Target, a RelE/ParE family toxin of a type II toxin-antitoxin system from Flavobacterium sp.: MYSIHWSKLAEITFSEEMDFIFEKWNQKEVDKFGLLVQNCLQSISENPKIGKNESENQVYSFVISKQTTIYFKISEIELRIDLILFWNNKKNPILLDKYLNY

Starting antibody Fv: VH: EVQLVESGGGLVQPGGSLRLSCAASGFWIELVRIHWVRQAPGKGLEWVASIKQSAGSIYYADSVKGRFTISADTSKNTAYLQMNSLRAEDTAVYYCARAPATRKMTGLDYWGQGTLVTVSS VL: DIQMTQSPSSLSASVGDRVTITCRASQSIDDELAWYQQKPGKAPKLLIYSADNLQSGVPSRFSGSRSGTDFTLTISSLQPEDFATYYCQQSYSNLLTFGQGTKVEIK

Predicted starting complex, target first:
């Protein structure tokens, strides 16, 4: 089993996705999205290769919903998954490249 | 439906220990901050401790620091408060409550019904 | 620690009255203040979050406001079910603090 580590950027971008859902919908939908993320992270922790390999930098992605994709790295030696960010699929993809290349 | 259920309260002698549980359903506790808040009989609300497991972030009130330990087991969706070296002034109803993950909401939106801890000879 | 000074400690009012409870922070806390209602033998219930946002399911007669470090909970027309104790709480610090409470009694 891989452990899950949250980067600061992942916490911030997750909160931004939750804020969007809260403003558009309500707290009930925020809670549902949180449970969806929980299920996705459980699957990734059991088999991180279900993620799509995105680049030479060992960055993987997993589509959580129409709105949100998670990006992460795998540390095979430490058996750890490092969450990089939660991406809003409607944002400018040039910004995504900047986050993932740093 | 969001629900928090406390358990583990009871009567204990001064110097004794108790472990409280806060079982959560309808949300994933790893992503939110879980708080323990207590209320002595006839008194106001006093914040005790909090944990946000995803951030590795724990805080304690000065009155309990060094004696109480907050933790979470995300596989059981449950938070815990280990209370050691209990004193008479720790007698209270202990509530668990959550702060939701969104930064748009800064209050404690769901509370359990509480569990009574009595510290007496 | 951030001190929350709540006033009055108790008040008596009649049904239909406008009731005002105040809470002063010992330092700036931006809008990070919540108001709770607690009835005897029950857990607190969130009324107002982020100083002036009404929680879902809370009657519109409840409102919150801020002026600097002074925060106000207002009940525009007191109802019999509003007999309770009210608490403010800051979350600007990770070390949360509550006001001492205001008991509202029906005259």
């Amino acid at each position: 089993m891989y452990s899950i580590h949250w980067s600061k950027l992942a916490e911030i971008t997750f909160s931004e996705e939750m804020d969007f859902i809260f403003e558009k919908w309500n707290q009930k939908e925020v809670d549902k999205f949180g449970l969806l993320v929980q299920n996705c992270l459980q699957s990734i922790s059991e088999n991180p290769k279900i993620g799509k390999n995105e680049s030479e930098n060992q960055v993987y992605s997993f589509v959580i919903s129409k709105q949100t994709t998670i990006y992460f790295k795998i540390s095979e030696i430490e058996l750890r998954i490092d969450l990089i960010l939660f991406w809003n699929n409607k944002k400018n993809p040039i910004l995504l490249d900047k986050y993932l290349n740093y | 439906e969001v629900q928090l259920v406390e358990s583990g309260g009871g009567l204990v002698q001064p110097g004794g220990s108790l472990r409280l549980s806060c079982a959560a359903s309808g949300f994933w506790i790893e992503l939110v901050r879980i708080h323990w808040v207590r209320q002595a009989p006839g008194k106001g609300l006093e914040w005790v401790a909090s944990i946000k497991q995803s951030a590795g972030s724990i805080y304690y009130a000065d009155s309990v620091k060094g004696r109480f330990t907050i933790s979470a087991d995300t596989s059981k969706n449950t938070a815990y408060l280990q209370m050691n070296s209990l004193r008479a002034e720790d007698t209270a109803v202990y509530y668990c409550a959550r702060a939701p993950a969104t930064r748009k909401m800064t209050g404690l939106d769901y509370w359990g019904q509480g569990t009574l801890v009595t510290v007496s000879s | 620690d951030i001190q929350m000074t709540q006033s009055p400690s108790s008040l008596s009012a009649s049904v239909g009255d406008r009731v005002t409870i105040t809470c002063r922070a010992s330092q700036s806390i931006d809008d990070e203040l919540a108001w709770y209602q607690q009835k005897p033998g029950k857990a607190p219930k969130l009324l107002i979050y982020s100083a002036d946002n009404l929680q879902s399911g809370v009657p519109s007669r409840f409102s919150g406001s801020r002026s600097g470090t002074d925060f106000t909970l207002t009940i525009s027309s007191l109802q019999p079910e509003d007999f309770a104790t009210y608490y403010c709480q800051q979350s600007y610090s990770n070390l949360l603090t509550f006001g001492q409470g205001t008991k509202v009694e029906i005259k």

The site was largely helical, comprising target E11, F14, S15, M18, D19, F22, E23, Q27, D31, G34, L35, V37, Q38 and L41, together with W6 on a strand. Binder residues are marked HC (heavy chain) or LC (light chain) and numbered sequentially along each chain. All structures and outcomes were computed, and no affinity was measured.

## Trial 1

HC L31I in CDR-H1 was paired with HC S54T in CDR-H2. The starting design had no reliable pose, so the old residues had no assignable contacts. With these swaps, predicted affinity rose greatly, and the variant became the working design. HC I31 packed against target F14, while HC T54 grazed target E11. Both side chains are beta-branched and may have steadied their loops, but their contributions could not be separated.

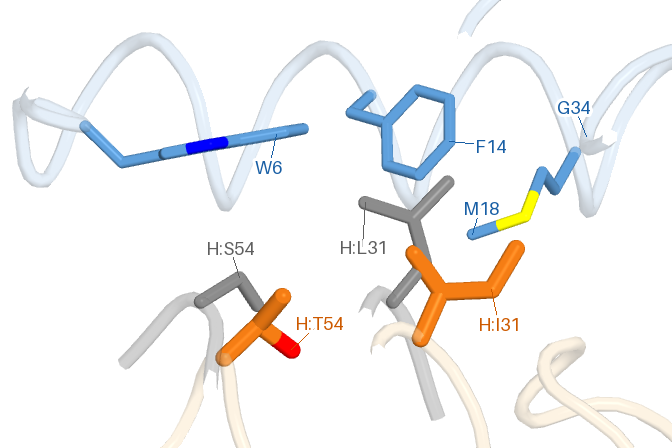
HC L31I and S54T near target W6, F14, M18 and G34, with old side chains gray, new ones orange and target residues blue. These views use one predicted model apiece and draw its polar contacts as dashes; the text follows the consensus of the predictions, so the two can differ.

## Trial 2

HC F27L (CDR-H1) and D109G (CDR-H3) replaced a ring lying against target D31 and an aspartate brushing target Q27. The computed verdict for binding was severe impairment, and the pair was dropped. No dependable pose remained. A smaller contact surface at HC 27 or added flexibility at HC 109 could have been responsible.

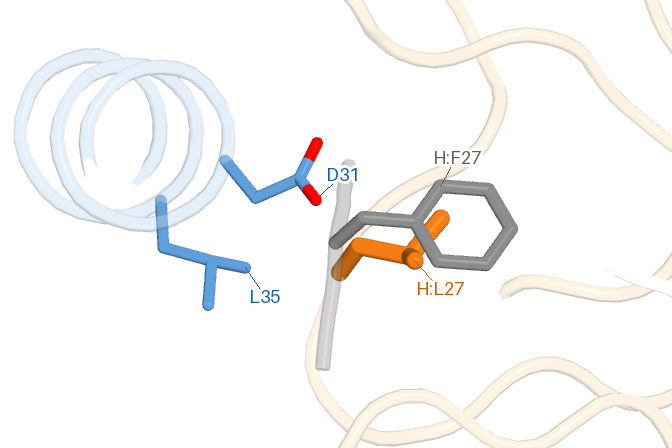
HC F27L overlaid on the earlier design's pose, with target D31 and L35.

## Trial 3

HC P100 in CDR-H3, which rested against target Q27, was changed to isoleucine. P100I made predicted binding weaker and was not kept. The isoleucine only skimmed Q27. HC A101 left target M18, HC K104 left target D19, and HC T102 traded its hydrogen bond to D19 for packing. Proline's constrained backbone had probably held these neighbours in position.

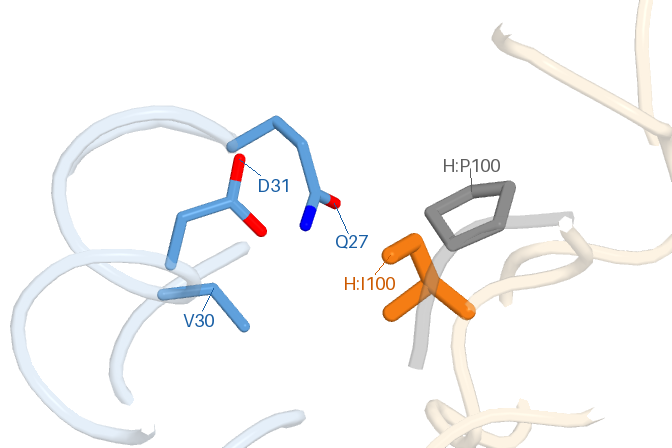
HC P100I with target Q27, V30 and D31.

## Trial 4

The HC W28F variant altered a CDR-H1 tryptophan that contacted target W6, G34, V37, Q38 and L41. It was predicted to be neither a stronger nor a weaker binder, and tryptophan stayed. The smaller ring kept target G34, Q38 and L41 but lost W6 and V37. New contacts may have compensated: HC E30 hydrogen-bonded to target W6, HC I31 packed on it, and HC K52 formed a salt bridge with target E11.

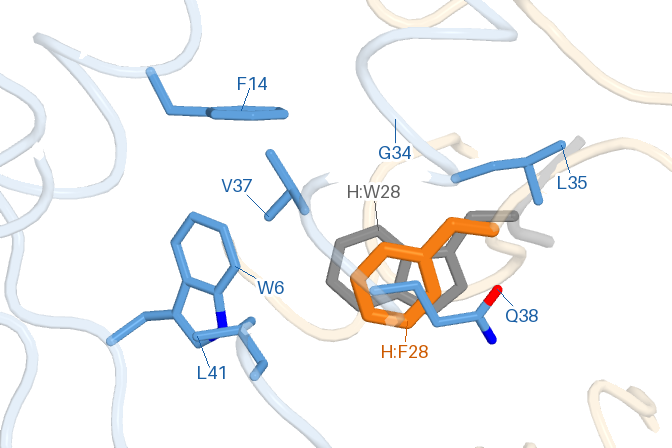
HC W28F with target W6, G34, V37, Q38 and L41.

## Trial 5

HC F27P was combined with HC T102V. The phenylalanine had packed on target D31, while the CDR-H3 threonine had hydrogen-bonded to target D19 and touched target F22. With these swaps, predicted affinity fell sharply, and neither was retained. The variant could not be placed with confidence. Valine lacks threonine's hydroxyl, and proline removes the ring while restricting the backbone, so either could have been costly.

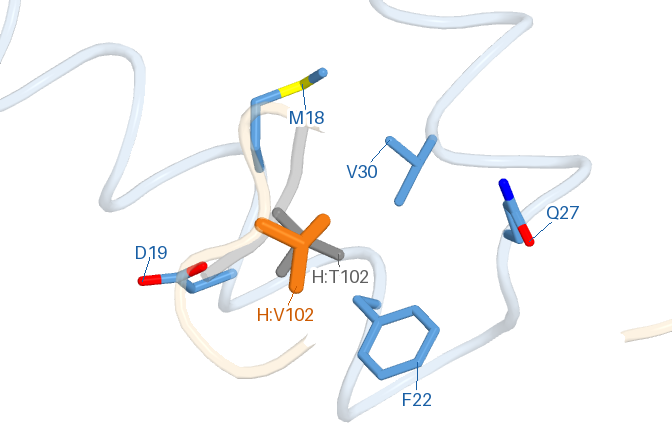
HC T102V with target M18, D19 and F22.

## Trial 6

HC R98K shortened the CDR-H3 residue that formed a salt bridge with target D31. The computed verdict was impairment, so arginine remained. Lysine made no stable target contact, and HC P100 came off target Q27, although HC I31 gained target W6 and HC K52 paired with target E11. Positive charge alone seemed insufficient, and arginine's reach and forked guanidinium group probably mattered.

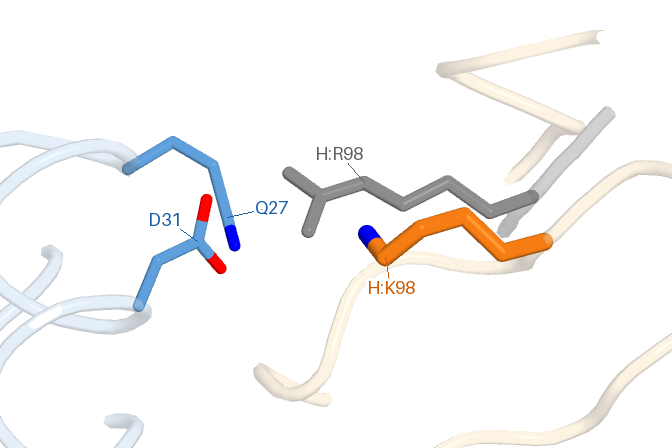
HC R98K with target Q27 and D31.

## Trial 7

HC G26N and E30F both lay in CDR-H1. The glycine had grazed target D31 and L35, and the glutamate had no consistent partner. The pair made predicted binding stronger and entered the working design. HC N26 remained just as peripheral, whereas HC F30 packed against target W6. This aromatic contact was a plausible source of the gain, though neither swap was tested alone.

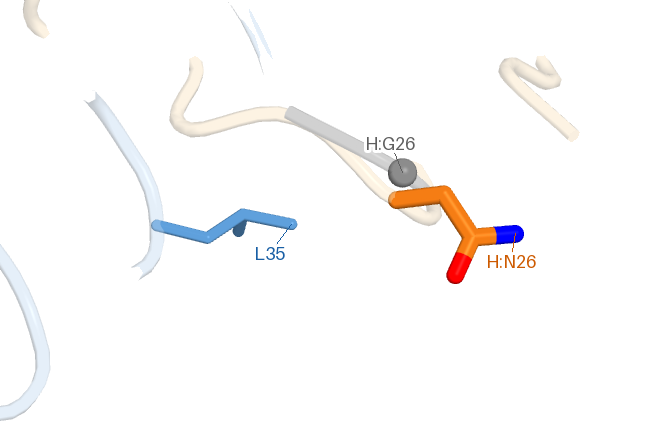
HC G26N with target L35.

## Trial 8

The next variant carried HC W28D and M105Q. The tryptophan had covered target G34, V37 and Q38, and the CDR-H3 methionine had touched target F22 and Q27. It was predicted to be much the weaker binder and was discarded. No reliable pose emerged. Both swaps increased polarity, and a small charged residue in place of the broad indole was likely a poor match for that mostly nonpolar patch.

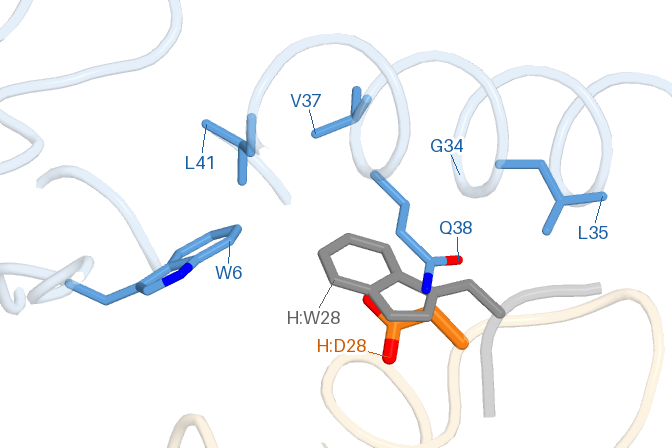
HC W28D with target W6, G34, V37 and Q38.

## Trial 9

HC W28F was tried again, now beside HC N26 and F30, with the tryptophan lying on target G34, V37 and Q38. With this swap, predicted affinity fell, and tryptophan was kept. Phenylalanine reached target G34, Q38 and L41 but not V37. HC F27 lost target D31, while HC R103 gained a hydrogen bond to target S15. The difference from trial 4 may have reflected context, since HC F30 could not supply the side-chain hydrogen bond that glutamate had offered target W6.

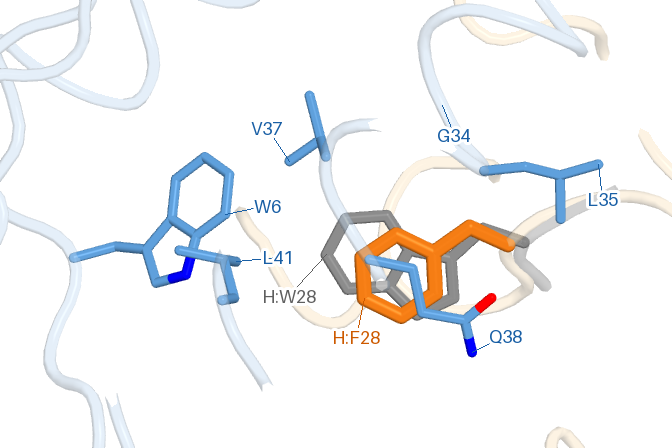
HC W28F with target G34, V37, Q38 and L41.

## Trial 10

HC F27W and W28N enlarged the ring against target D31 and removed the one on target G34, V37 and Q38. The computed verdict was severe impairment, and the working design stood. No pose could be assigned confidently. A tryptophan one position earlier apparently could not stand in for HC W28, although it may also have caused crowding of its own.

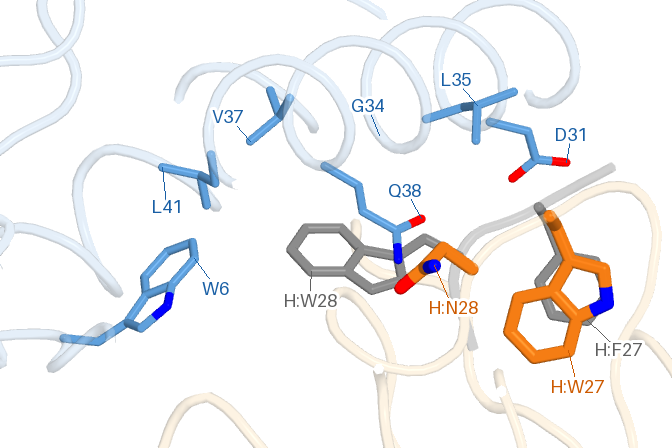
HC F27W and W28N with target D31, G34, V37 and Q38.

## Trial 11

HC N26G and I31L restored two starting residues. The asparagine had brushed target D31 and L35, and the isoleucine had packed on target F14. The reversions made predicted binding far weaker and were rejected. Glycine kept the same light contacts, and leucine still met F14 while adding target G34. The contacts therefore did not explain the loss, which may have involved loop conformation.

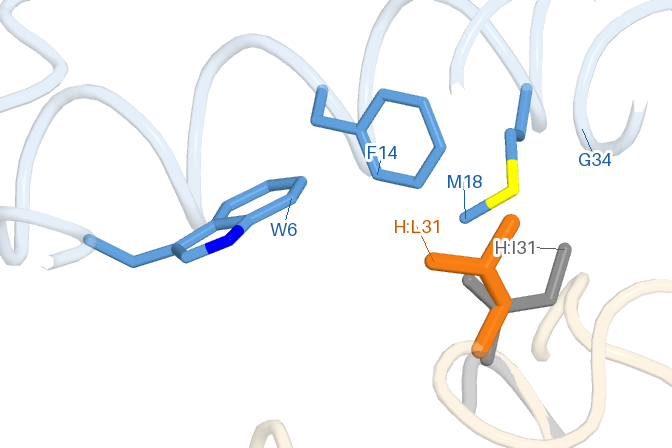
HC I31L with target W6, F14, M18 and G34.

## Trial 12

The HC M105D and D109T variant changed a methionine lying on target F22 and Q27 and an aspartate at the edge of Q27. It was predicted to bind about as well as the working design and was not adopted. Neither new residue held a target contact. HC A101 lost target M18, HC T102 lost its hydrogen bond to target D19, and HC K104 left D19. Gains in CDR-H1 may have offset this, as HC F30 reached target F14 and HC I31 reached target M18 and G34.

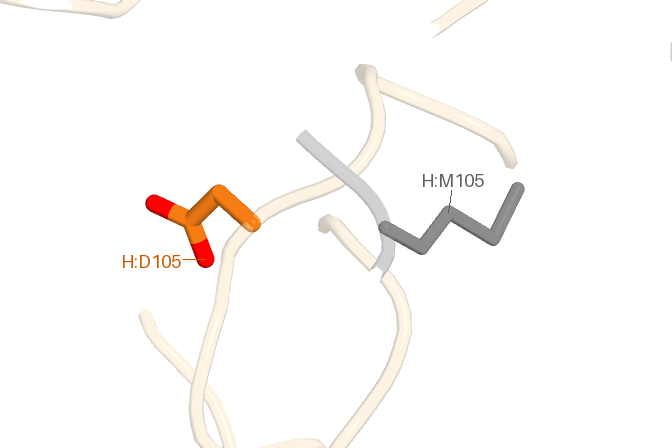
HC M105D, with the earlier binder overlaid on the new pose and no target residue close enough to draw.

## Trial 13

HC R98P put proline in place of the arginine paired with target D31. With this swap, predicted affinity fell steeply, and it was discarded. Proline had no lasting target contact. HC A101 lost target M18 and HC K104 lost target D19 and F22, while HC F30 gained target F14 and HC I31 gained target M18 and V30. Losing the salt bridge, perhaps with backbone strain, appeared to displace CDR-H3.

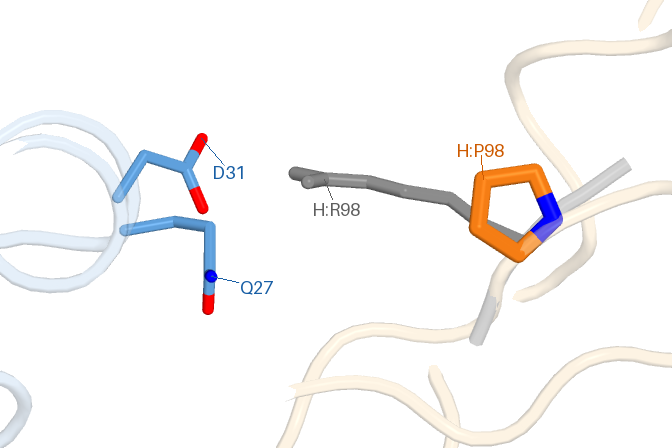
HC R98P with target Q27 and D31.

## Trial 14

HC F27L was paired with HC P100K, replacing residues that packed on target D31 and Q27, respectively. The computed verdict was impairment, and neither swap was carried forward. Leucine only grazed target D31 and L35, and lysine only grazed Q27. HC A101 gained a backbone hydrogen bond to Q27, HC R103 bridged to target E23, and HC I31 met target M18. However, HC A101 left M18 and HC K104 left target D19 and F22, resembling trial 3 and again suggesting that proline shaped the loop.

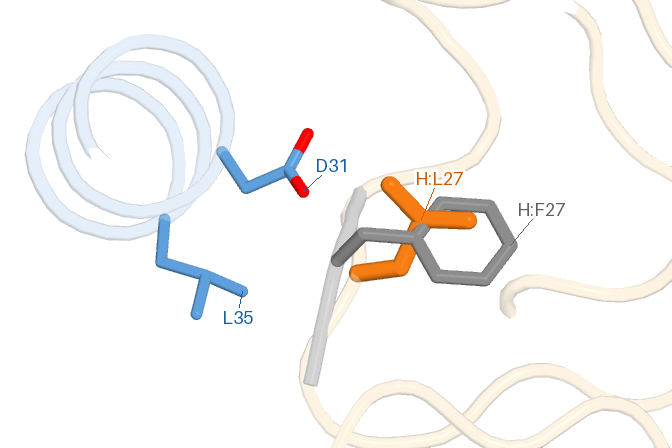
HC F27L with target D31 and L35.

## Trial 15

HC R98G removed the side chain that bridged to target D31. It made predicted binding far weaker and was not kept. Glycine found no steady partner. HC A101 lost target M18, and HC T102 and K104 lost target F22, despite the same CDR-H1 gains as in trial 13. Lysine, proline and glycine had each forfeited the salt bridge and scored lower, suggesting that it anchored CDR-H3.

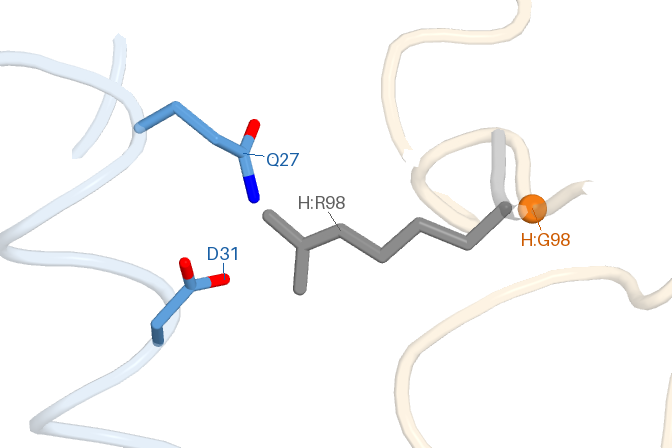
HC R98G with target Q27 and D31.

## Trial 16

The HC F27N and A101S variant placed polar groups where the binder had packed on target D31 and M18, respectively. It was predicted to be much the weaker binder and was set aside. Its pose was unresolved. Either the missing ring or a hydroxyl beside the nonpolar methionine could have accounted for this.

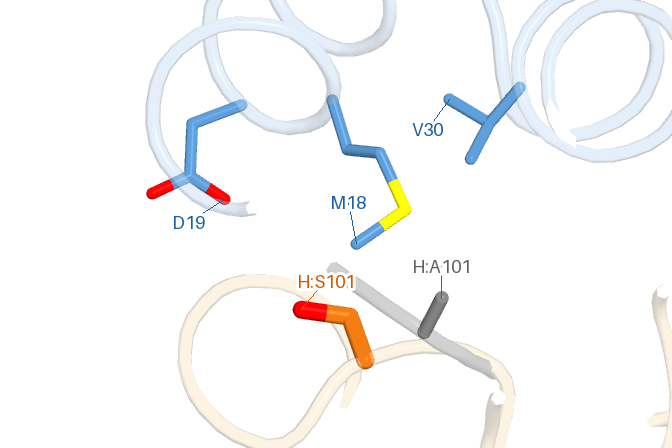
HC A101S overlaid on the earlier design's pose, with target M18, D19 and V30.

## Trial 17

HC R103T replaced a CDR-H3 arginine that engaged target D19 through a salt bridge and a backbone hydrogen bond. With this swap, predicted affinity rose, and the variant became the working design. Threonine preserved the backbone bond and both hydrogen-bonded to and packed against D19. A compact hydroxyl-bearing residue may have fitted more closely, with less flexibility to give up than arginine.

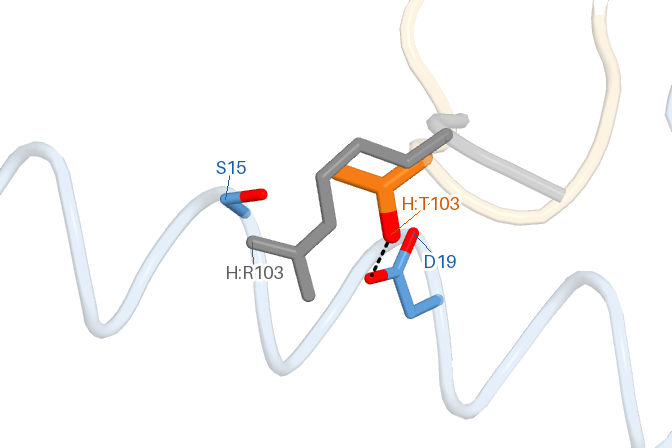
HC R103T with target S15 and D19.

## Final design and target preferences

The best design came from trial 17 and carried HC G26N, E30F, L31I, S54T and R103T. Its predicted binding far exceeded that of the start, with moderate confidence in the modelled interface.

Final sequence: VH: EVQLVESGGGLVQPGGSLRLSCAASNFWIFIVRIHWVRQAPGKGLEWVASIKQTAGSIYYADSVKGRFTISADTSKNTAYLQMNSLRAEDTAVYYCARAPATTKMTGLDYWGQGTLVTVSS VL: DIQMTQSPSSLSASVGDRVTITCRASQSIDDELAWYQQKPGKAPKLLIYSADNLQSGVPSRFSGSRSGTDFTLTISSLQPEDFATYYCQQSYSNLLTFGQGTKVEIK

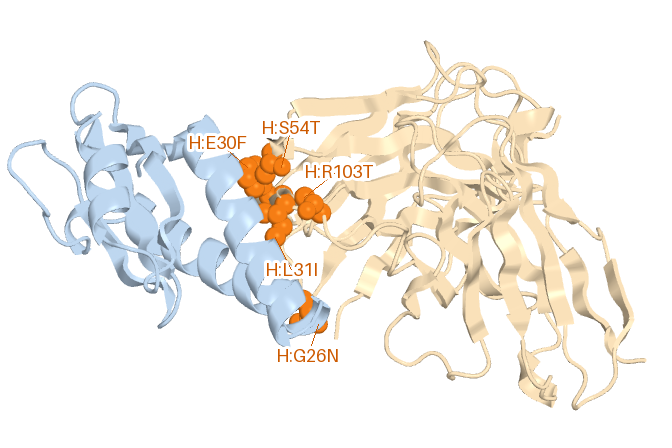
The whole final complex, with the target pale blue, the binder pale orange and side chains differing from the start as orange spheres.

The predictions favored an interface carried by CDR-H1 and CDR-H3, with no notable LC contact. In CDR-H1 they favored large nonpolar side chains: HC W28 across target W6, G34, V37 and Q38, HC F30 on target W6, HC I31 on target F14, and HC F27 against target D31. Support for the last three, and for HC N26 and T54, came only from paired swaps.

In CDR-H3 they favored HC R98 for its salt bridge to target D31, HC P100 against target Q27, and a short hydrogen-bonding threonine at HC 103 facing target D19. HC A101 on target M18, HC T102 on D19 and F22, and HC K104 on D19, F22 and E23 completed this surface, though none was varied alone. HC M105 and D109 tolerated one joint replacement.

The predictions argued against replacing HC R98, even with lysine, giving up HC P100, putting small polar residues in place of the CDR-H1 aromatics, or reverting HC N26 and I31 together.